Side-chain chemistry at a nanobody interface with a UPF0033 protein

How does a binder grip a surface where flexible, charged lysines lie beside a strand offering both greasy side chains and polar backbone? That was the problem posed by this site on a UPF0033 domain-containing protein from Eubacteriales. Every structure and binding effect described here was inferred by computation, and none was measured.

The target sequence: MNRLDCFGDICPIPLLKMQNEIKHLNKGESFQMVVDHSCVIESIKENLKKSTLIYEIDEVLNGVWEITITKV

The starting nanobody: EVQLVESGGGLVQPGGSLTLSCAASGSIFSDGASAWYRQAPGKKRELVAGISIDDDADYMDSVKGRFTISRDNAKNSVYLQMNSLRAEDTAVYYCAANSDSGGRSSYWGQGTLVTVSS

This is the structural model for those sequences.
Amino acid sequence: MNRLDCFGDICPIPLLKMQNEIKHLNKGESFQMVVDHSCVIESIKENLKKSTLIYEIDEVLNGVWEITITKV
Amino acid sequence: EVQLVESGGGLVQPGGSLTLSCAASGSIFSDGASAWYRQAPGKKRELVAGISIDDDADYMDSVKGRFTISRDNAKNSVYLQMNSLRAEDTAVYYCAANSDSGGRSSYWGQGTLVTVSS
Repeated sequence: MNRLDCFGDICPIPLLKMQNEIKHLNKGESFQMVVDHSCVIESIKENLKKSTLIYEIDEVLNGVWEITITKV
Repeated sequence: EVQLVESGGGLVQPGGSLTLSCAASGSIFSDGASAWYRQAPGKKRELVAGISIDDDADYMDSVKGRFTISRDNAKNSVYLQMNSLRAEDTAVYYCAANSDSGGRSSYWGQGTLVTVSS
């Protein structure tokens, strides 16, 4: 499972990295992102709102989130 | 806190049909995608079907044409109609949903068992 390091990245950089990874993702595959800005979380949720992609978001440290995205 | 509860599992013969239901305790299925997963004994959990907030559905190739995912926002429910069931469909079925309610981004049910056996 690929892991995208977006620590220190602010919008739109993590969103662009996510979108590029999704293009290469096969059905049933997942990848992870690590982000440290809450605006990125909201941007990702909004971007995926009309998709069939499932995401899991865990705050693994204060102000650091791990996002797992799975393609149908 | 929102909870997802699956129901409708059971024992069915090959070629039979079942309808699984996933009921939410709150209005979450309009917030993002919903999906059904399954896990057979000793196997990894696998994605079966997903549905968007616009009711666009996607399926794994192994179930396409046999299973139909749908949702009813008025009832806070997502459904999986399973037709032409096969022994390899035997698994615990879980529903999952994206949501920004309650500080979590996703919710999972506890699962409902489907056994396909003669």

Numbering ran sequentially along each chain, without an antibody scheme. At the start, the binder's CDR1 rested against target Thr52 and Ile54, its CDR2 reached from target Lys49 and Lys50 across to Lys27 and Val72, and its CDR3 followed the target strand through Tyr55 and Ile57. Framework residues also made contact. This design was the first lead, and each round built on the current lead.

1. We begin with p.Asp54Glu and p.Asp58Glu in CDR2, a variant one would expect to bind more tightly than the start. Binder Glu54 added a salt bridge to target Lys50. Binder Glu58 traded a hydrogen bond with target Thr52 for packing against it and stayed on target Val72. Longer reach may have helped, though this round could not say at which position. The pair became the current lead.

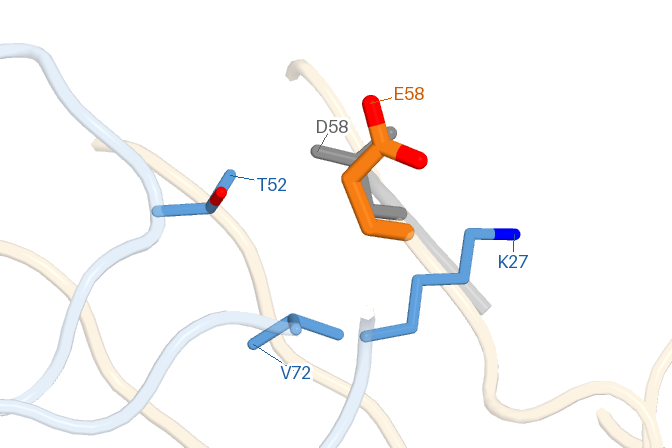
Binder p.Asp58Glu, with the old side chain in gray, the new in orange, and target Lys27, Thr52 and Val72 in blue. Only one of the repeated predictions is pictured each time, with dashes for its possible hydrogen bonds; the discussion ignores those that don't recur across predictions.

2. Built into CDR3 of the current lead, p.Asn98Leu and p.Asp100Pro greatly loosened predicted binding. Binder Asn98 had hydrogen-bonded to the backbone of target Leu53 and Tyr55, and binder Asp100 had paired with target Lys49. Neither new side chain could supply that polar chemistry, and the variant could not be placed reliably. Both replacements were dropped.

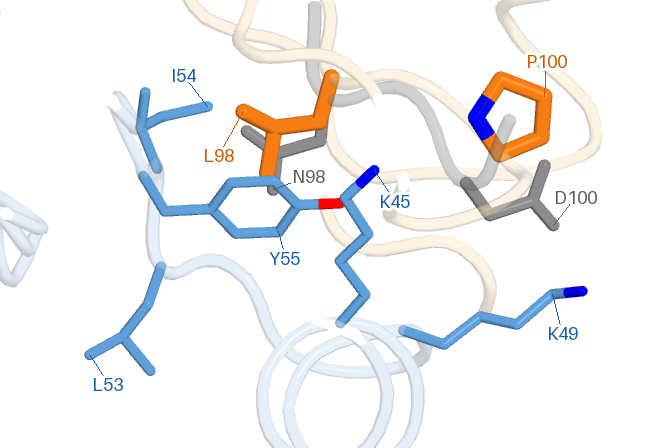
Binder p.Asn98Leu and p.Asp100Pro, overlaid on the earlier pose, with target Lys45, Lys49, Leu53, Ile54 and Tyr55.

3. Next came p.Ser106Leu in CDR3. The computed verdict: a large gain. The serine had only grazed target Tyr55 and Glu56, whereas leucine settled against target Ile54 and Glu56, plausibly covering exposed hydrocarbon. Nearby contacts shifted, with binder Asn98 releasing target Leu53 and Ile54, and binder Asp100 pairing with target Lys45. The leucine was carried forward.

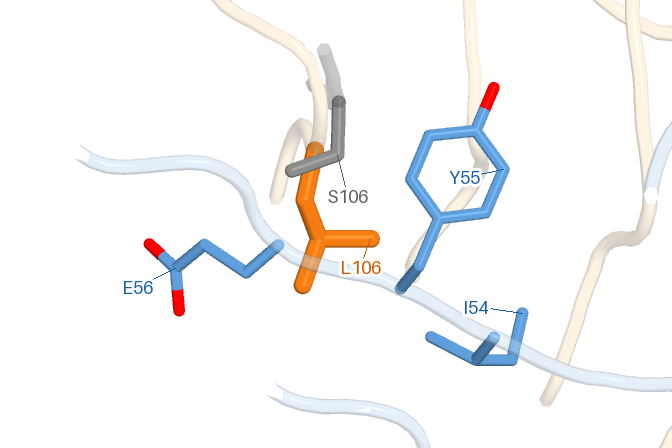
Binder p.Ser106Leu beside target Ile54, Tyr55 and Glu56.

4. After p.Ser34Met in CDR1 and p.Ala57Thr in CDR2, predicted affinity was reduced. Methionine, like serine, merely brushed target Ile54, and binder position 57 still had no lasting partner. Binder Ile53 lost its packing with target Lys49, suggesting an indirect cost that could not be assigned to either replacement. The current lead stood.

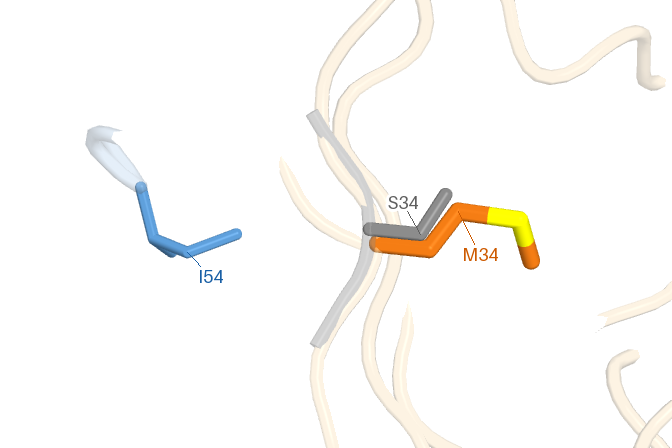
Binder p.Ser34Met near target Ile54.

5. With p.Ile53Phe in CDR2 and p.Ser105Arg in CDR3, one would expect far weaker binding. Binder Ile53 had lain against target Lys49 and Lys50, while binder Ser105 had fitted against target Tyr55 and Ile57, hydrogen-bonding to the latter's backbone. No dependable bound structure emerged, perhaps because one or both larger side chains crowded the interface. Neither was kept.

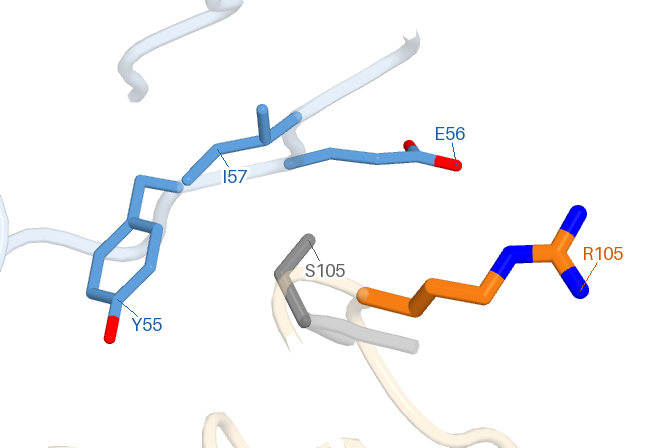
Binder p.Ser105Arg with target Tyr55, Glu56 and Ile57.

6. Introduced into CDR2, p.Gly50Ser roughly preserved predicted binding. Glycine had scarcely reached target Val72, while serine touched target Thr52 and Val72 and hydrogen-bonded to the Thr52 backbone. The new bond may only have repaid the cost of taking a hydroxyl out of water. The current lead retained glycine.

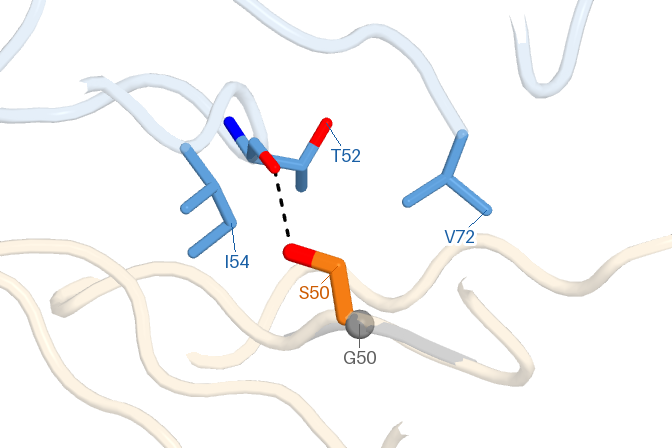
Binder p.Gly50Ser among target Thr52, Ile54 and Val72.

7. This round combined p.Glu58Asp in CDR2 with p.Leu106Thr in CDR3. The predicted verdict: a large loss. Aspartate regained the hydrogen bond to target Thr52 but lacked the salt bridge to target Lys27 that glutamate made in this lead. Threonine bonded to the backbone of target Tyr55 but gave up leucine's packing, and binder Ser105 let go of target Ile57. Either replacement could have been responsible, and both were discarded.

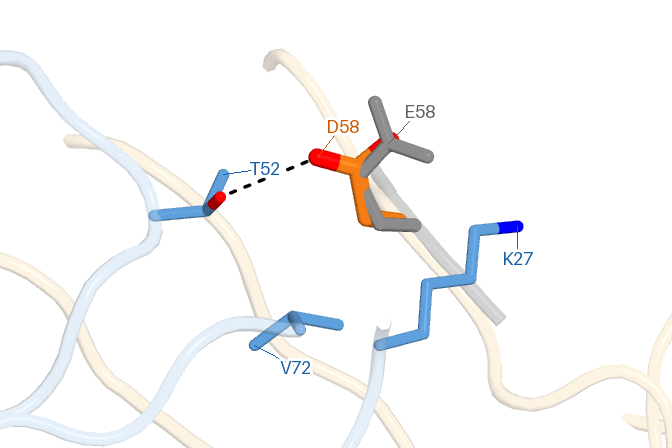
Binder p.Glu58Asp with target Lys27, Thr52 and Val72.

8. Modelled affinity after p.Gly102Pro in CDR3 was improved. Neither residue held any steady contact with the target, although binder Asp100 switched its salt bridge from target Lys45 to Lys49. Proline restricts a backbone that glycine leaves flexible, so it may have steadied the loop in a useful shape. It joined the current lead.

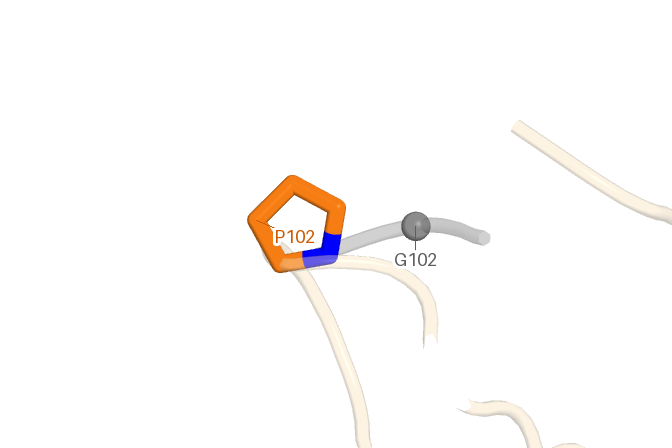
Binder p.Gly102Pro, with the old binder overlaid on the new pose and no target residue near enough to draw.

9. One would expect the CDR3 variant p.Leu106Arg to bind much more weakly than the current lead. Arginine still touched target Ile54 and added a hydrogen bond to the backbone of target Tyr55, but no longer packed against target Glu56. Further backbone bonds appeared along CDR3, yet apparently none of this made up for a compact, nonpolar side chain. Leucine stayed.

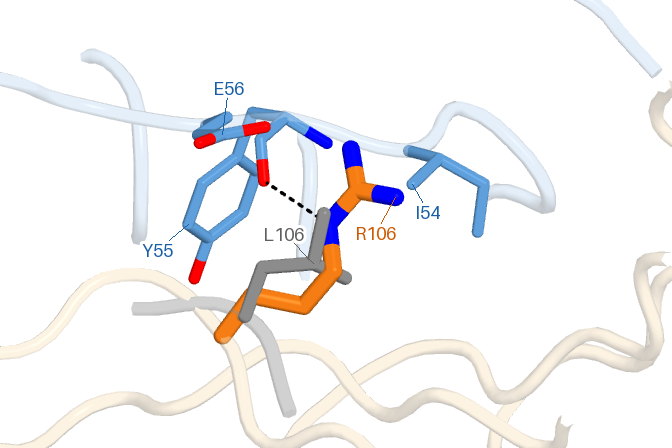
Binder p.Leu106Arg beside target Ile54, Tyr55 and Glu56.

10. Engineered together, p.Ala33His in CDR1 and p.Ser105Leu in CDR3 sharply weakened computed binding. Binder Ala33 had sat against target Thr52, and leucine lacked the hydroxyl that binder Ser105 offered near target Ile57. Both replacements added bulk at close quarters, but without a trustworthy model of the complex, crowding remained a guess. The pair was set aside.

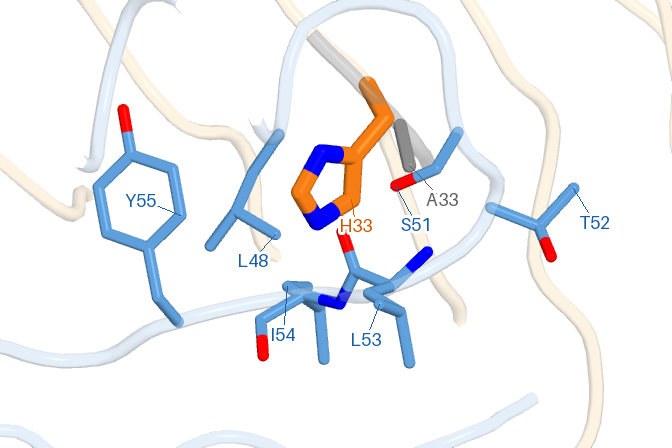
Binder p.Ala33His with target Leu48 and the stretch from Ser51 to Tyr55.

11. Then came p.Glu58Met in CDR2. The modelled verdict: a loss. Methionine lay against target Thr52 and Val72 just as glutamate had, and a like-charge encounter between binder Lys64 and target Lys27 even disappeared. The contacts therefore did not explain the result, though an acid may suit the neighbourhood of that target lysine. Glutamate remained.

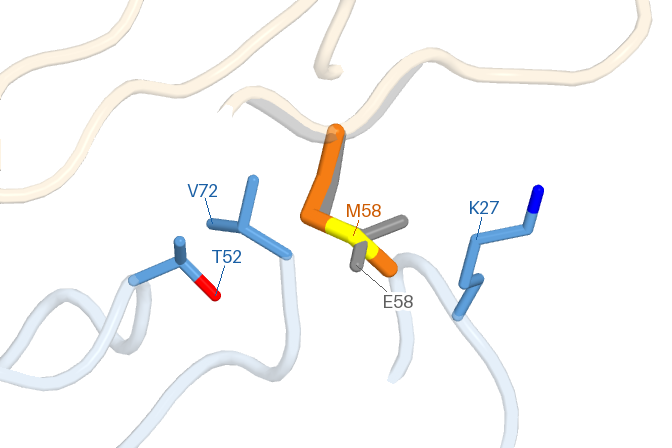
Binder p.Glu58Met with target Lys27, Thr52 and Val72.

12. Predicted affinity after p.Glu54Asp in CDR2 was essentially unchanged. The shorter acid lost the salt bridge to target Lys50 and hardly reached that residue. This bridge thus seemed worth little, pointing to binder Glu58 as the likelier source of the first round's gain. The current lead kept Glu54.

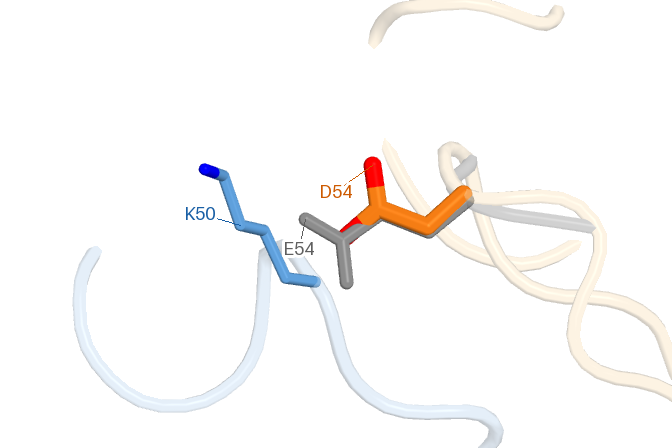
Binder p.Glu54Asp near target Lys50.

13. For p.Asp31Asn and p.Ala35Pro, both in CDR1, one would expect much looser binding. Binder position 31 stayed at the fringe, and proline met target Ile54 as alanine had. Elsewhere, binder Asp100 lost its bridge to target Lys49, and binder Ser105 came off target Tyr55. Proline may have distorted the backbone, but its effect was not isolated. Neither was adopted.

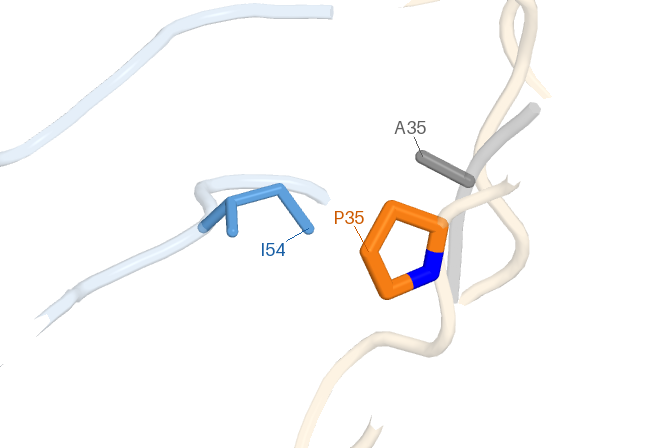
Binder p.Ala35Pro beside target Ile54.

14. Placed in CDR2, p.Glu58Trp greatly loosened modelled binding. The ring spread over target Lys27, Gly28 and Val72 but left Thr52. Binder Tyr59 lost its backbone hydrogen bond to target Lys27, binder Met60 lost its packing there, and the bridge to target Lys50 broke. The large ring seemed to gain its contacts at its neighbours' expense, and it was rejected.

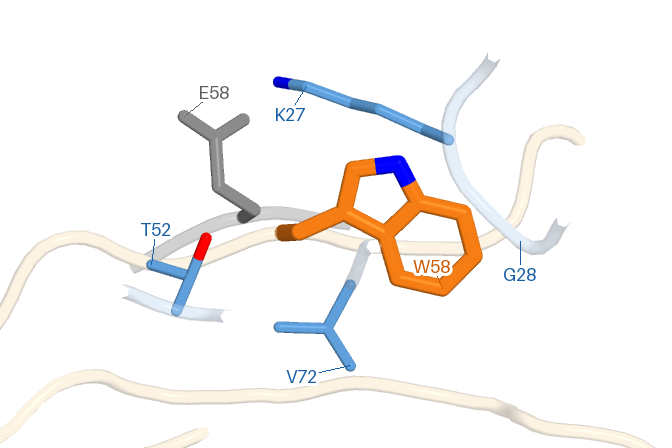
Binder p.Glu58Trp with target Lys27, Gly28, Thr52 and Val72.

15. This round paired p.Asp31Glu with p.Gly32Glu in CDR1. The computed verdict: a heavy loss. Binder Glu31 remained peripheral, while binder Glu32 reached target Lys49 and hydrogen-bonded to target Tyr55. CDR3 also gained contacts, but binder Ala33 and Ser52 left target Thr52, and binder Ile53 left target Lys50. A side chain in place of glycine may have tilted the binder. The current lead was retained.

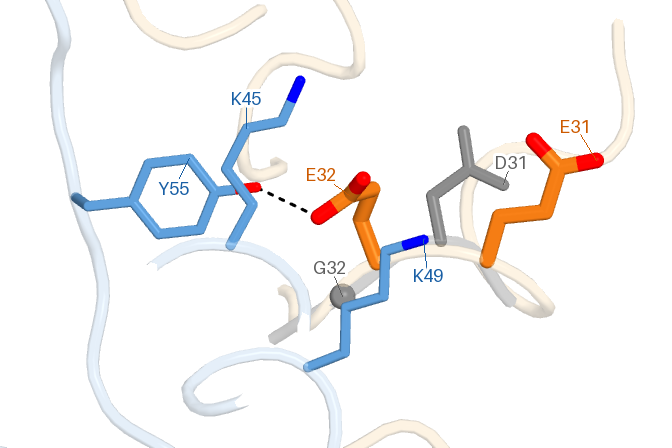
Binder p.Gly32Glu and p.Asp31Glu with target Lys45, Lys49 and Tyr55.

16. Expected affinity after p.Asp31Tyr in CDR1 was lower. Both side chains only skimmed target Lys49, but that lysine's salt bridge with binder Asp100 vanished. The ring may have disturbed this pairing while offering nothing in return. Aspartate stayed.

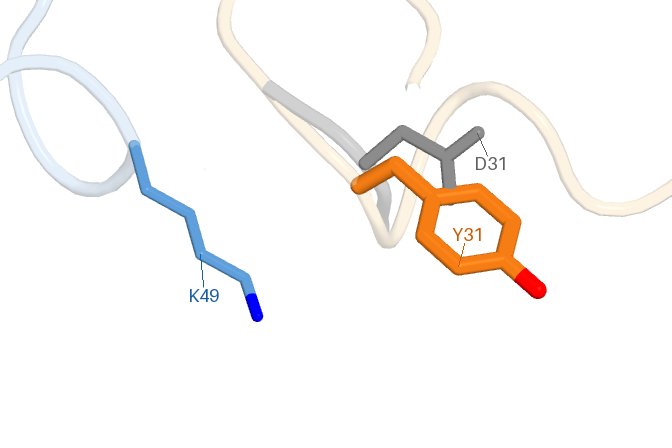
Binder p.Asp31Tyr near target Lys49.

17. One would expect p.Asn98Asp in CDR3 to weaken binding greatly. Asparagine had rested against target Tyr55 and hydrogen-bonded to its backbone, whereas the variant found no convincing placement. Aspartate has nearly the same shape but carries a charge and lacks the amide's hydrogen-bond donor, so chemistry probably mattered here beyond size. It was not kept.

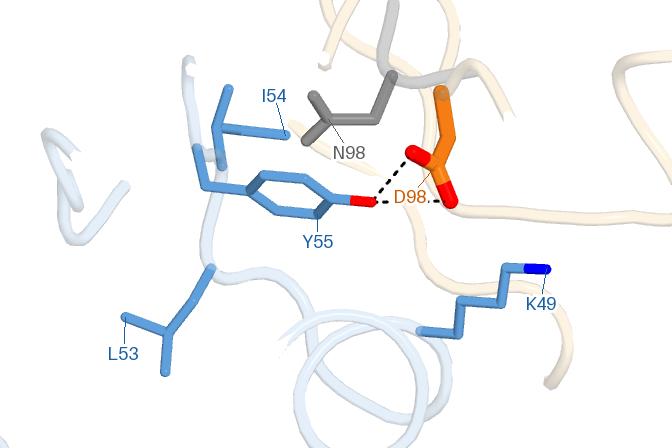
Binder p.Asn98Asp with target Lys49, Leu53, Ile54 and Tyr55.

18. At the same position, p.Asn98Phe severely loosened predicted binding. A phenyl ring could not reproduce the amide's bond to the backbone of target Tyr55, and it demanded more room. The bound arrangement was again uncertain, consistent with a need for asparagine, which the current lead retained.

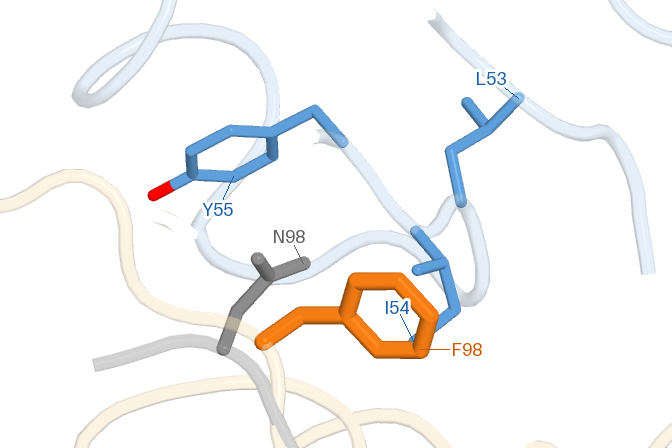
Binder p.Asn98Phe, overlaid on the earlier pose, with target Leu53, Ile54 and Tyr55.

19. Here the replacements were p.Ile53Asn in CDR2 and p.Ser105Trp in CDR3. The predicted verdict: a large loss. One removed a nonpolar partner for the stems of target Lys49 and Lys50, and the other put a bulky ring where serine had bonded to target Ile57. No reliable complex resulted, the two effects could not be separated, and both replacements were dropped.

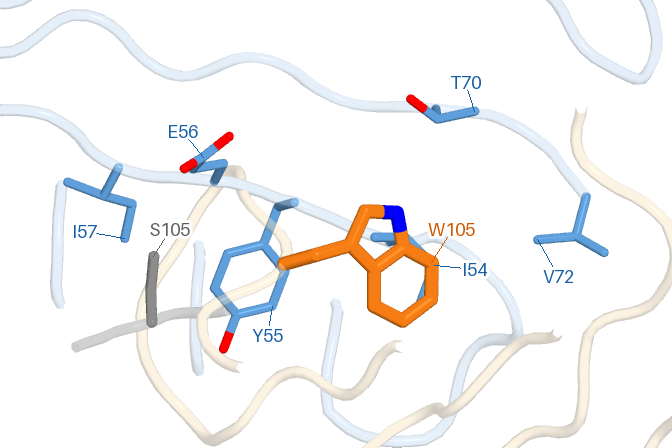
Binder p.Ser105Trp, overlaid on the earlier pose, with target Ile54 through Ile57, Thr70 and Val72.

The best design overall came from round 8 and carried p.Asp54Glu, p.Asp58Glu, p.Gly102Pro and p.Ser106Leu. Its interface was modelled with confidence, and it was predicted to bind far better than the start.

Its sequence: EVQLVESGGGLVQPGGSLTLSCAASGSIFSDGASAWYRQAPGKKRELVAGISIEDDAEYMDSVKGRFTISRDNAKNSVYLQMNSLRAEDTAVYYCAANSDSPGRSLYWGQGTLVTVSS

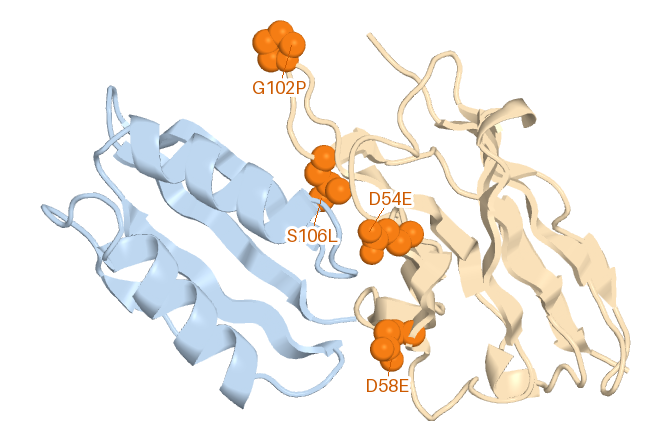
The whole final complex, with the target in pale blue, the binder in pale orange and side chains that differ from the start as orange spheres.

So what did this target want? Along its strand, the predictions favored a leucine at binder position 106 against target Ile54 and Glu56, and an asparagine at binder 98 bonding to the backbone of target Tyr55. In the same binder loop, they preferred proline to glycine at 102. They were also consistent with a small serine at binder 105, a nonpolar isoleucine at 53 and small residues at 32, 33 and 35, although these were only changed in paired replacements.

Toward the target's loops, the predictions favored glutamate at binder 58, lying on target Thr52 and Val72 near Lys27, while either acid served at binder 54. They disfavored methionine or tryptophan at binder 58, arginine at 106, tyrosine at 31 and every tested departure from the amide at 98. Above all, they argued against buying new hydrogen bonds at the price of existing packing.